# A nanobody against the NPCBM/NEW2 domain-containing protein of Kribbella

Target sequence: MTLSKIFKYPDTWRDGRYDIADRKQVPGVGGLILGCGDLDPAILELRLANNFSKLKLEFGQSNSSESSDQTLAVRIDANGQYRDQKSVKLNQIAAFEIPVQKVNALKISVYLKETPDCGGFGSAEAVLTNMVLS

Starting nanobody sequence: QVQLQESGGGLVQPGGSLRLSCAASGTAVSDLYLGWYRQAPGKERELVASITPSGRTKYAESVEGRFTISRDNVKNTLYLQMNSLKPEDTAMYYCRDLWNKSWGQGTQVTVSS

Predicted starting complex, target first:
């Protein structure tokens, strides 16, 4: 798959194998989301160039996350317009299925929902997995 | 396997400056996602500053404008330059490999009034 040519994610995210919910060693891309996430959300991008009709993907939290009480927000915008948003707690997996006909660019924003302080210890490791374009 | 060793802590007067160092071995600092944390007595550890592999920095509100995170790729060392120190900055300071969630041993900073 040439996903690496159209999929861009922050340098703080890494390809790897992650334990999420009751699944072990799932291939995916993971990144640490710190307590100041709403002020600086993680941005993942897909440059689709109108070549696809459907996007499927899943988000979870790595079982190695330091806090068990953090909620990730995952927001999807297509061509600059809001499409969907879901929340992901530890031991949950959020699944997205997004029509992407006529979509040139898709943006995924990931942050901690309850982050009143940039200096807090709380963090969660977000994991994107099972990405399929068709 | 990354090993981290902090140094440079000490006793300093309010308004003074101090530079902390975190020597890394096993991996280049430019390949790491690194941060400085601190823990004051009776409080939880808090993020002070972080630096991404590409060099982008982030600071806690309580230290922004006074502290600077940086690194030296030749010496393979992470730094925290602390200026305009206040008694509230008194804490044990730790450097951290944010990807592997590993900590250094810490270095004490005491700002005495």
């Amino acid at each position: 798959m040439t996903l690496s040519k159209i999929f861009k994610y922050p340098d703080t995210w890494r390809d790897g194998r992650y334990d999420i919910a009751d699944r072990k060693q799932v291939p995916g891309v993971g990144g640490l989301i710190l307590g100041c996430g709403d002020l600086d959300p993680a941005i993942l991008e897909l440059r689709l160039a109108n070549n696809f009709s459907k996007l499927k993907l899943e988000f979870g939290q790595s079982n190695s996350s330091e806090s068990s009480d953090q909620t990730l927000a995952v927001r999807i915008d297509a061509n600059g317009q809001y499409r969907d948003q879901k929340s992901v707690k530890l031991n949950q997996i959020a699944a997205f299925e997004i029509p992407v006909q006529k979509v040139n660019a898709l943006k995924i924003s990931v942050y901690l929902k309850e982050t009143p302080d940039c200096g807090g210890f709380g963090s969660a490791e977000a994991v994107l997995t099972n990405m399929v374009l068709s | 396997q990354v090993q981290l060793q902090e140094s440079g802590g000490g006793l300093v007067q309010p308004g003074g400056s101090l530079r902390l160092s975190c020597a890394a071995s096993g991996t280049a600092v430019s390949d790491l996602y690194l941060g400085w944390y601190r823990q004051a007595p009776g409080k939880e550890r808090e993020l002070v500053a972080s630096i991404t592999p590409s060099g982008r920095t982030k600071y806690a509100e309580s230290v922004e404008g006074r502290f600077t995170i940086s690194r030296d790729n030749v010496k393979n060392t992470l730094y925290l330059q602390m200026n305009s120190l206040k008694p509230e900055d008194t804490a044990m300071y730790y450097c951290r490999d944010l990807w592997n969630k590993s900590w250094g041993q810490g270095t004490q900073v005491t700002v005495s009034s």

The site on this Kribbella protein comprised strand residues W13, R14, L32 and E125, together with loop residues that included P10 to T12, L34, C36, D38, L39, S64, E66, C118, G119 and F121. It thus mixed nonpolar surface with several acidic side chains. Both chains are numbered sequentially, without an antibody numbering scheme.

All structures and changes in binding were computed, and none was checked by experiment. Each design was compared with the parent sequence, meaning the best design up to that point. Mutations always refer to the nanobody.

## 1. K58I/R96K

K58I/R96K was predicted to stabilize the complex. In CDR2, K58 had formed a salt bridge with target D40. Isoleucine gave up that bridge but still lay against D40 and also reached target C118. In CDR3, K96 preserved the arginine's salt bridge to target E66, while nanobody Y33 gained contact with target L32. Nonpolar packing at position 58 may have been worth more than the ion pair, although the two mutations were not separated. Both were carried forward.

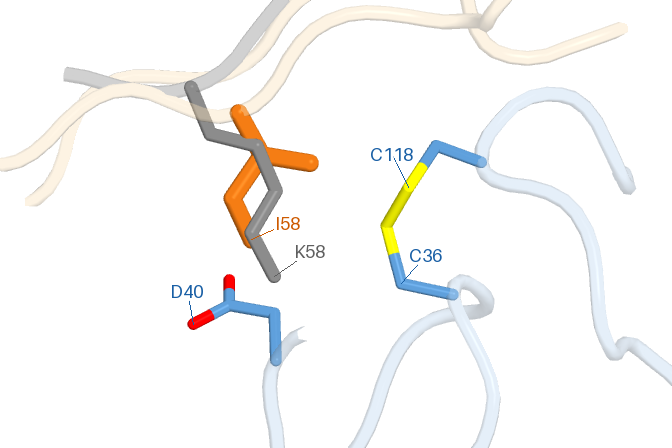
K58I near target C36, D40 and C118, with the old side chain in gray, the new one in orange and target residues in blue. Here and below, any dashes link polar atoms that lie close in one sampled model; the text follows the consensus of the predictions, so the two can differ.

## 2. L98I/K101T

The CDR3 pair L98I/K101T was expected to reduce affinity sharply. In the parent, L98 rested on target L32, and K101 lay along target E66 while hydrogen bonding to the backbone of S64. The variant could not be placed reliably on the target, so its contacts were unknown. Both replacements branch at the β-carbon, which may have suited the loop poorly, and threonine also lacks lysine's reach and charge. Neither was kept.

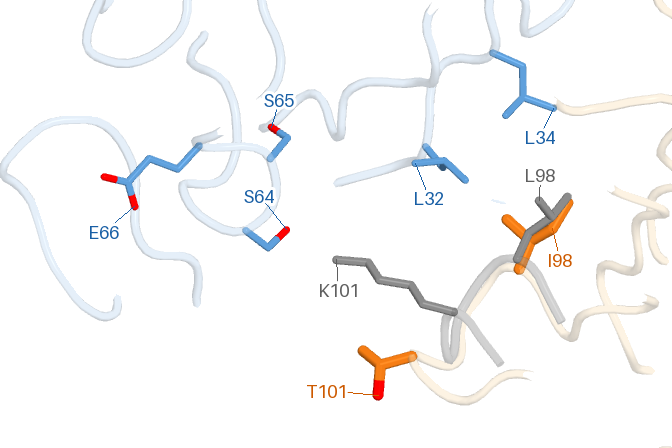
L98I/K101T with target L32, L34, S64, S65 and E66.

## 3. S50L/P53R

With S50L/P53R in CDR2, the prediction was for enhanced affinity. The mutated side chains explained little: leucine, like serine, only grazed target L34, and R53 made no lasting contact where proline had brushed target D11 and T12.

Instead, the nanobody shifted. Its S54 packed against target D11, R56 formed a salt bridge with the same aspartate, and I58 met target L39. An unfavorable approach between nanobody E61 and target D117 also disappeared. These changes apparently outweighed the loss of the contacts from L47 to target L34 and from K101 to target S64. This design became the parent sequence.

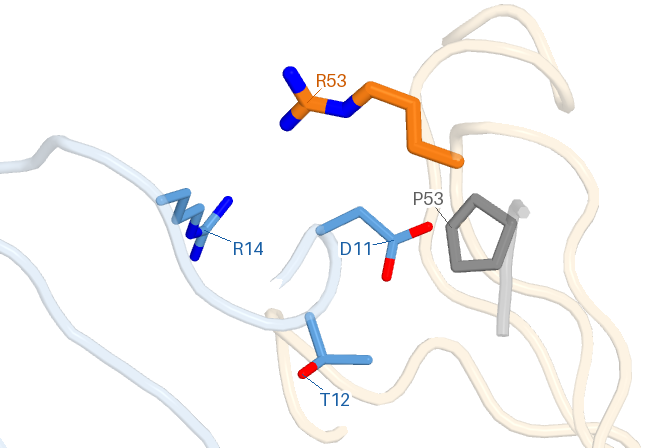
P53R beside target D11, T12 and R14.

## 4. L50Y/S54I

L50Y/S54I was predicted to destabilize the complex severely. L50 had sat at the edge of target L34, and S54 had hydrogen bonded to target D11. No dependable binding geometry emerged for the variant. Tyrosine may have been too bulky, or isoleucine may have crowded the aspartate while offering it no side-chain hydrogen bond. The parent was retained.

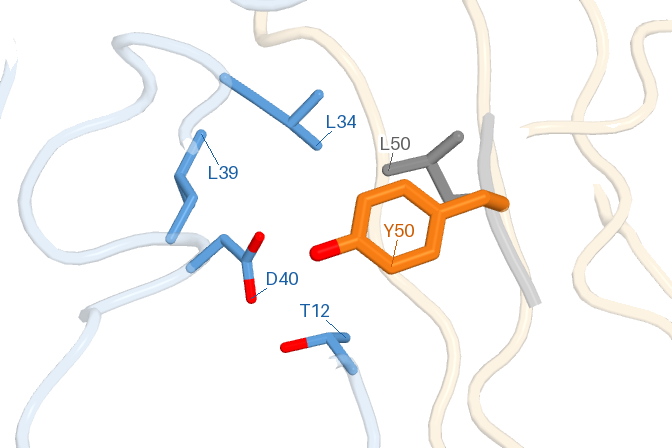
L50Y, overlaid on the parent pose, with target T12, L34, L39 and D40.

## 5. S54R/L98V

For S54R/L98V, a large drop in affinity was expected. The mutations replaced the serine bonded to target D11 and shortened the leucine resting on target L32, and the resulting orientation was uncertain. Arginine might seem a natural partner for aspartate, but a long side chain may not fit where a short one already makes direct contact. Valine could also have contributed, and both mutations were discarded.

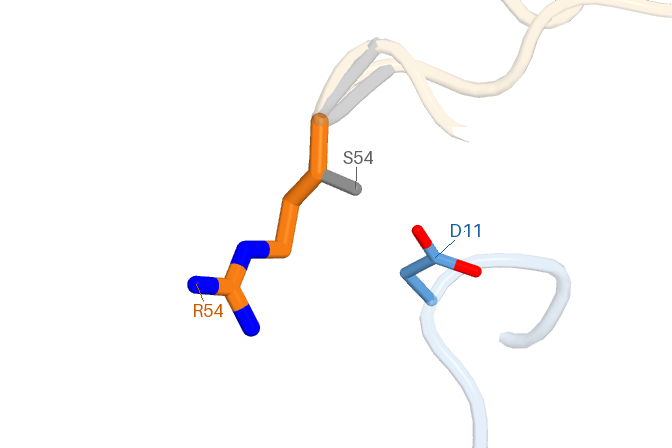
S54R, superimposed on the parent pose, next to target D11.

## 6. Y33F

The single CDR1 mutation Y33F was expected to enhance affinity. Tyrosine had packed against target T12 and L32, and phenylalanine kept both contacts while adding L34. Elsewhere, nanobody R56 gained a hydrogen bond to the backbone of target D38. The tyrosine hydroxyl had shown no hydrogen bond to the target, so removing it plausibly let the ring settle against the leucines without burying a polar group. F33 joined the parent sequence.

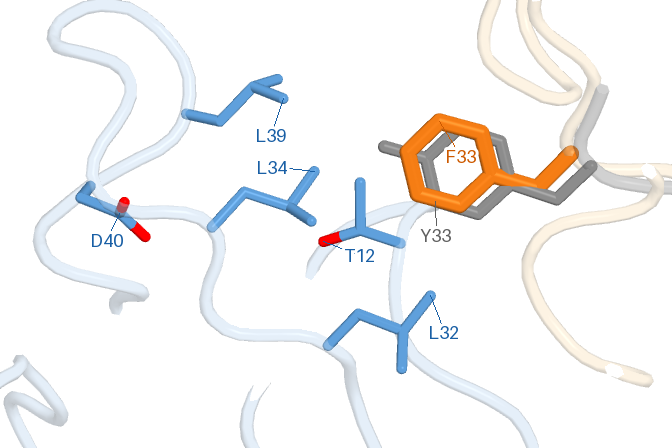
Y33F among target T12, L32, L34, L39 and D40.

## 7. S54T/L98V

S54T/L98V was predicted to destabilize the complex. Threonine kept a hydrogen bond to target D11 but lost the serine's packing and backbone hydrogen bond there. L98 had covered target L32 and L34, whereas valine scarcely reached L32. The loosening spread, as nanobody F33 left target L34 and W99 left target L32. R56 exchanged its hydrogen bond to the target D38 backbone for a salt bridge with that residue. The shorter side chain at 98 may have undermined a shared hydrophobic cluster, though its effect was not isolated. The parent stood.

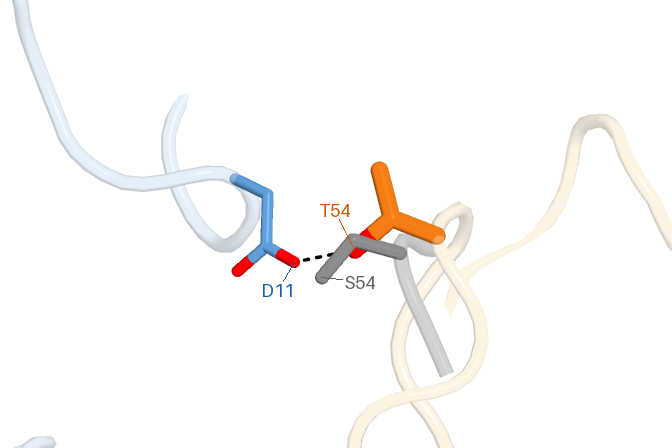
S54T next to target D11.

## 8. S54G/R56I

A steep loss of affinity was predicted for S54G/R56I. Both original side chains had engaged target D11, serine by hydrogen bonding and arginine by a salt bridge, and R56 had also bonded to the target D38 backbone. Neither replacement has a side chain capable of such interactions, and the model found no convincing arrangement for the complex. The pair was dropped.

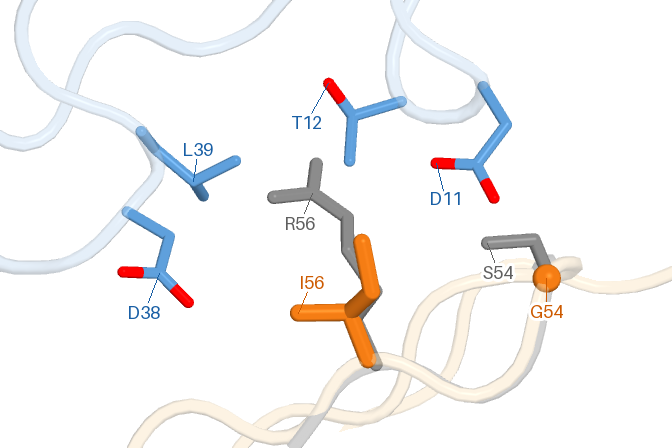
S54G/R56I with target D11, T12, D38 and L39.

## 9. S54G/R56K

S54G/R56K was expected to leave affinity essentially unchanged. Glycine retained the backbone hydrogen bond to target D11. Lysine lost the salt bridge to D11 but still bonded to the target D38 backbone and packed along D38 and L39, while nanobody L47 gained contact with target C118.

This design differed from the previous one only at position 56, so lysine was clearly preferred to isoleucine there. A long, positively charged hydrogen-bond donor probably suited the acidic surroundings. With no net gain, the parent sequence stayed as it was.

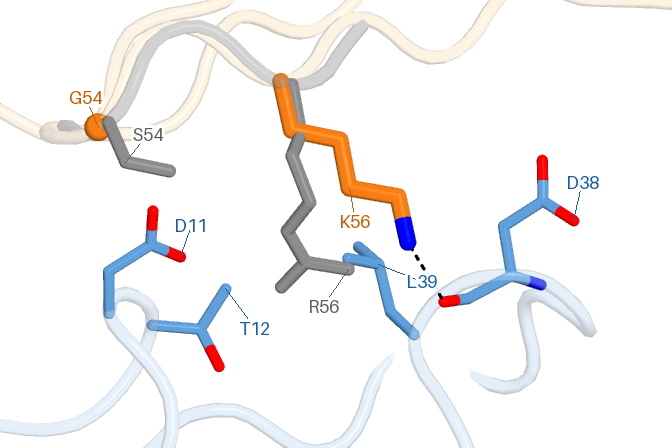
S54G/R56K with target D11, T12, D38 and L39.

## 10. R56L/I58L

R56L/I58L was predicted to destabilize the complex greatly. L56 had no persistent partner, forfeiting the arginine's bonds to target D11 and D38. Position 58 moved from target D38 and L39 to C36. As the nanobody repositioned, its L50 reached target L39, but F33 lost target L34 and W99 lost target L32. The result was consistent with a nonpolar residue being unsuitable at 56, though L58 may have shared responsibility. Neither mutation was adopted.

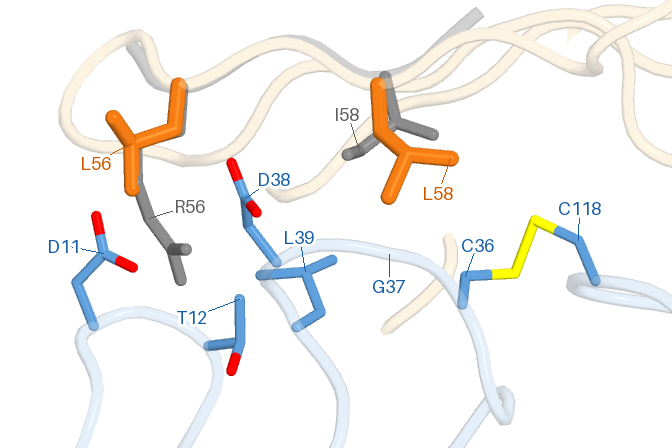
R56L/I58L with target D11, T12, C36, G37, D38, L39 and C118.

## 11. T52Q

On its own, T52Q was expected to reduce affinity drastically. This CDR2 threonine had both packed against and hydrogen bonded to target D11, and the variant had no well-defined position on the target. Glutamine can also donate hydrogen bonds, but its polar group lies farther from the backbone. The site therefore seemed to need a compact donor, and T52 was retained.

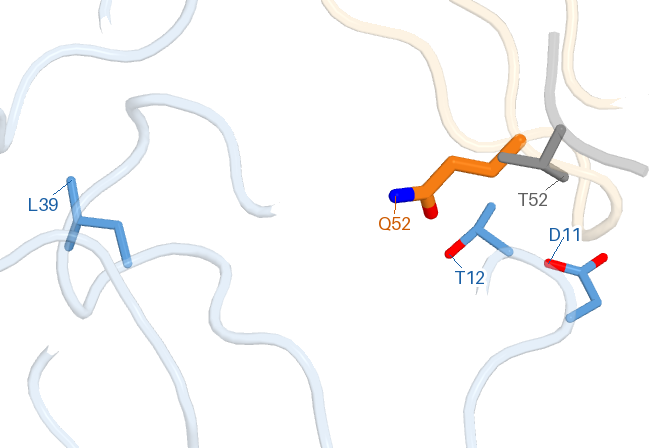
T52Q near target D11, T12 and L39.

## 12. R56H/N100S

Reduced affinity was the prediction for R56H/N100S. Histidine hydrogen bonded to target D38 and touched L39, but it did not replace the salt bridge to D11. In CDR3, serine failed to maintain the asparagine's hydrogen bond to target R14, and the neighboring W99 lost its bond to the target T12 backbone. Either shortened side chain could have accounted for the decline, and the parent was kept.

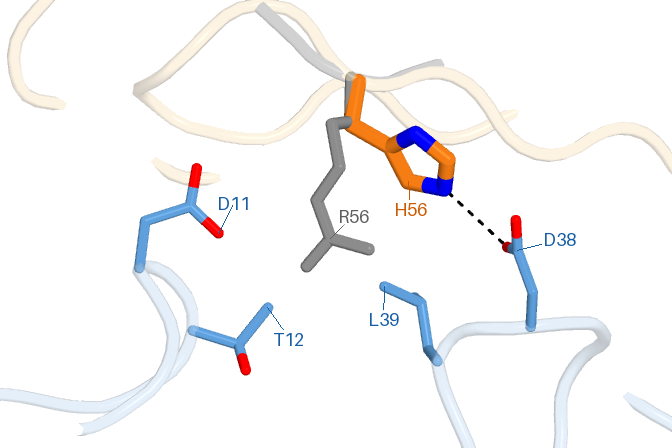
R56H with target D11, T12, D38 and L39.

## 13. R53P/S54G

R53P/S54G was predicted to stabilize the complex. R53 had made only glancing contact with target D11, whereas the restored proline packed against it. G54 gave up the serine's side-chain contacts but preserved the backbone hydrogen bond to D11. Proline and glycine often favor tight turns, so together they may have shaped CDR2 around the aspartate. The return to proline also suggested that arginine had not been essential to the gain in design 3. Both mutations entered the parent sequence.

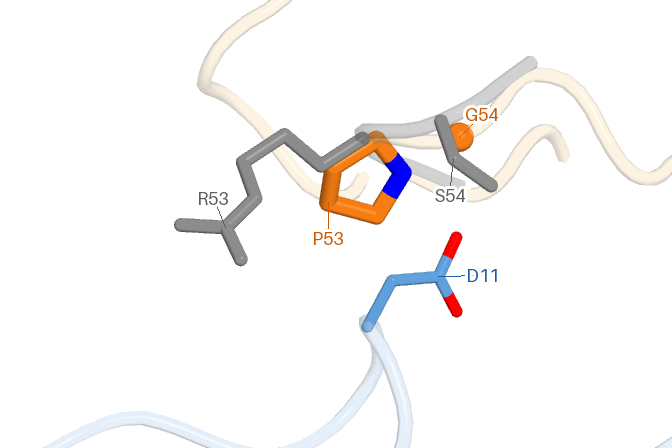
R53P/S54G beside target D11.

## 14. F33N/R56K

F33N/R56K was expected to lower affinity substantially. F33 had spanned target T12, L32 and L34, and R56 had paired with target D11. The variant's placement was too uncertain to assign new contacts. Because K56 had been tolerated alongside G54 in design 9, the likelier cause was the exchange of an aromatic ring for a small polar amide against the leucines. The parent was unchanged.

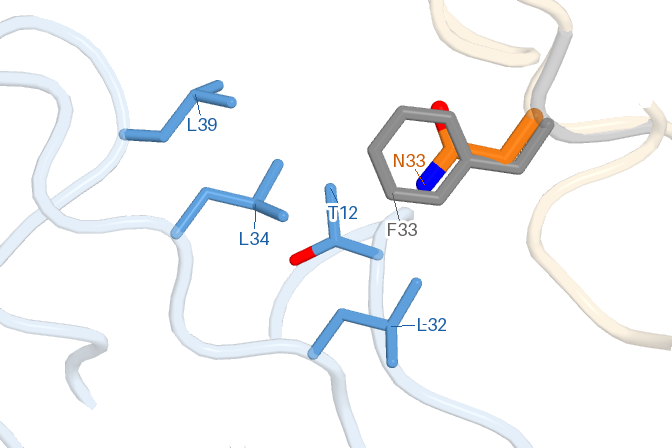
F33N, laid onto the parent pose, with target T12, L32, L34 and L39.

## 15. W99L/N100G

For W99L/N100G, the model predicted a much less stable complex. W99 had packed across target T12, R14 and L32 and hydrogen bonded to the T12 backbone, while N100 had bonded to R14. No credible binding mode was obtained. Leucine lacks the broad face and NH group of the indole, and glycine removes the amide, so either loss could have mattered. The design was set aside.

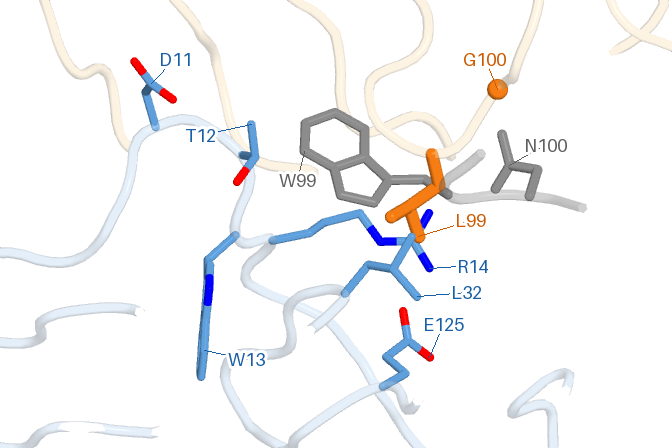
W99L/N100G with target D11, T12, W13, R14, L32 and E125.

## 16. K96N/W99D

K96N/W99D was expected to reduce affinity by a wide margin. Asparagine removed the charge that paired with target E66, and aspartate replaced the ring covering target T12, R14 and L32. The variant did not settle into a trustworthy orientation. Any attraction between D99 and target R14 was apparently insufficient, perhaps because aspartate offered little packing and added negative charge to an already acidic site. The parent sequence was retained.

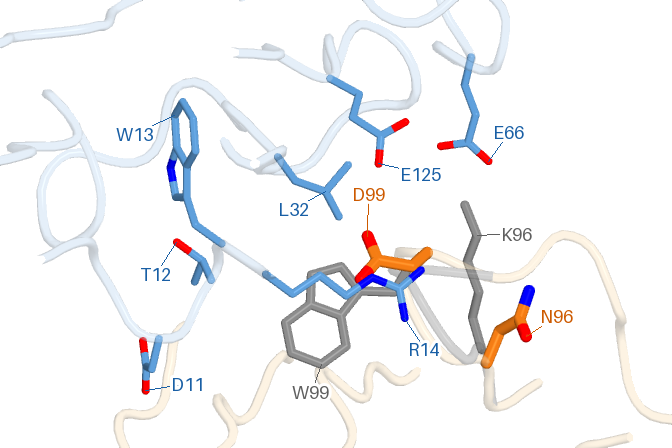
W99D, overlaid on the parent pose, with target D11, T12, W13, R14, L32, E66 and E125.

## The final design and what the target favors

Design 13 was the best overall, with the sequence: QVQLQESGGGLVQPGGSLRLSCAASGTAVSDLFLGWYRQAPGKERELVALITPGGRTIYAESVEGRFTISRDNVKNTLYLQMNSLKPEDTAMYYCKDLWNKSWGQGTQVTVSS

It differed from the start by Y33F/S50L/S54G/K58I/R96K and was predicted to bind far more strongly, although confidence in the modelled interface was only moderate.

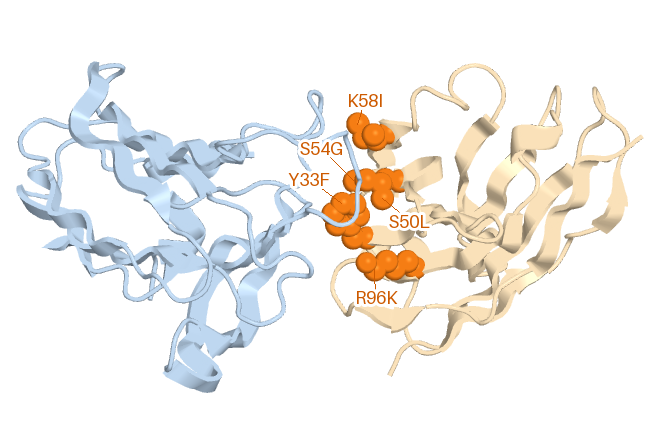
The whole final complex, with the target in pale blue, the nanobody in pale orange and side chains that differ from the start as orange spheres.

The predictions favored a hydrophobic core of nanobody F33, L98 and W99 over target T12, L32 and L34, extended by I58 against target C36, D38 and L39. Around target D11, they favored a compact CDR2, with a short hydrogen-bond donor at 52, proline and glycine at 53 and 54, and a long cation at 56. In CDR3, the preferred arrangement paired K96 with target E66, N100 with target R14, and K101 with target E125. Framework residues R45 and W103 packed against target F121, and L47 against G119, but these were never varied.

The predictions argued against lengthening T52 and against a nonpolar residue at 56. With less certainty, because the mutations came in pairs, they also disfavored larger side chains at 54, β-branched residues at 98, and giving up the aromatic rings at 33 and 99.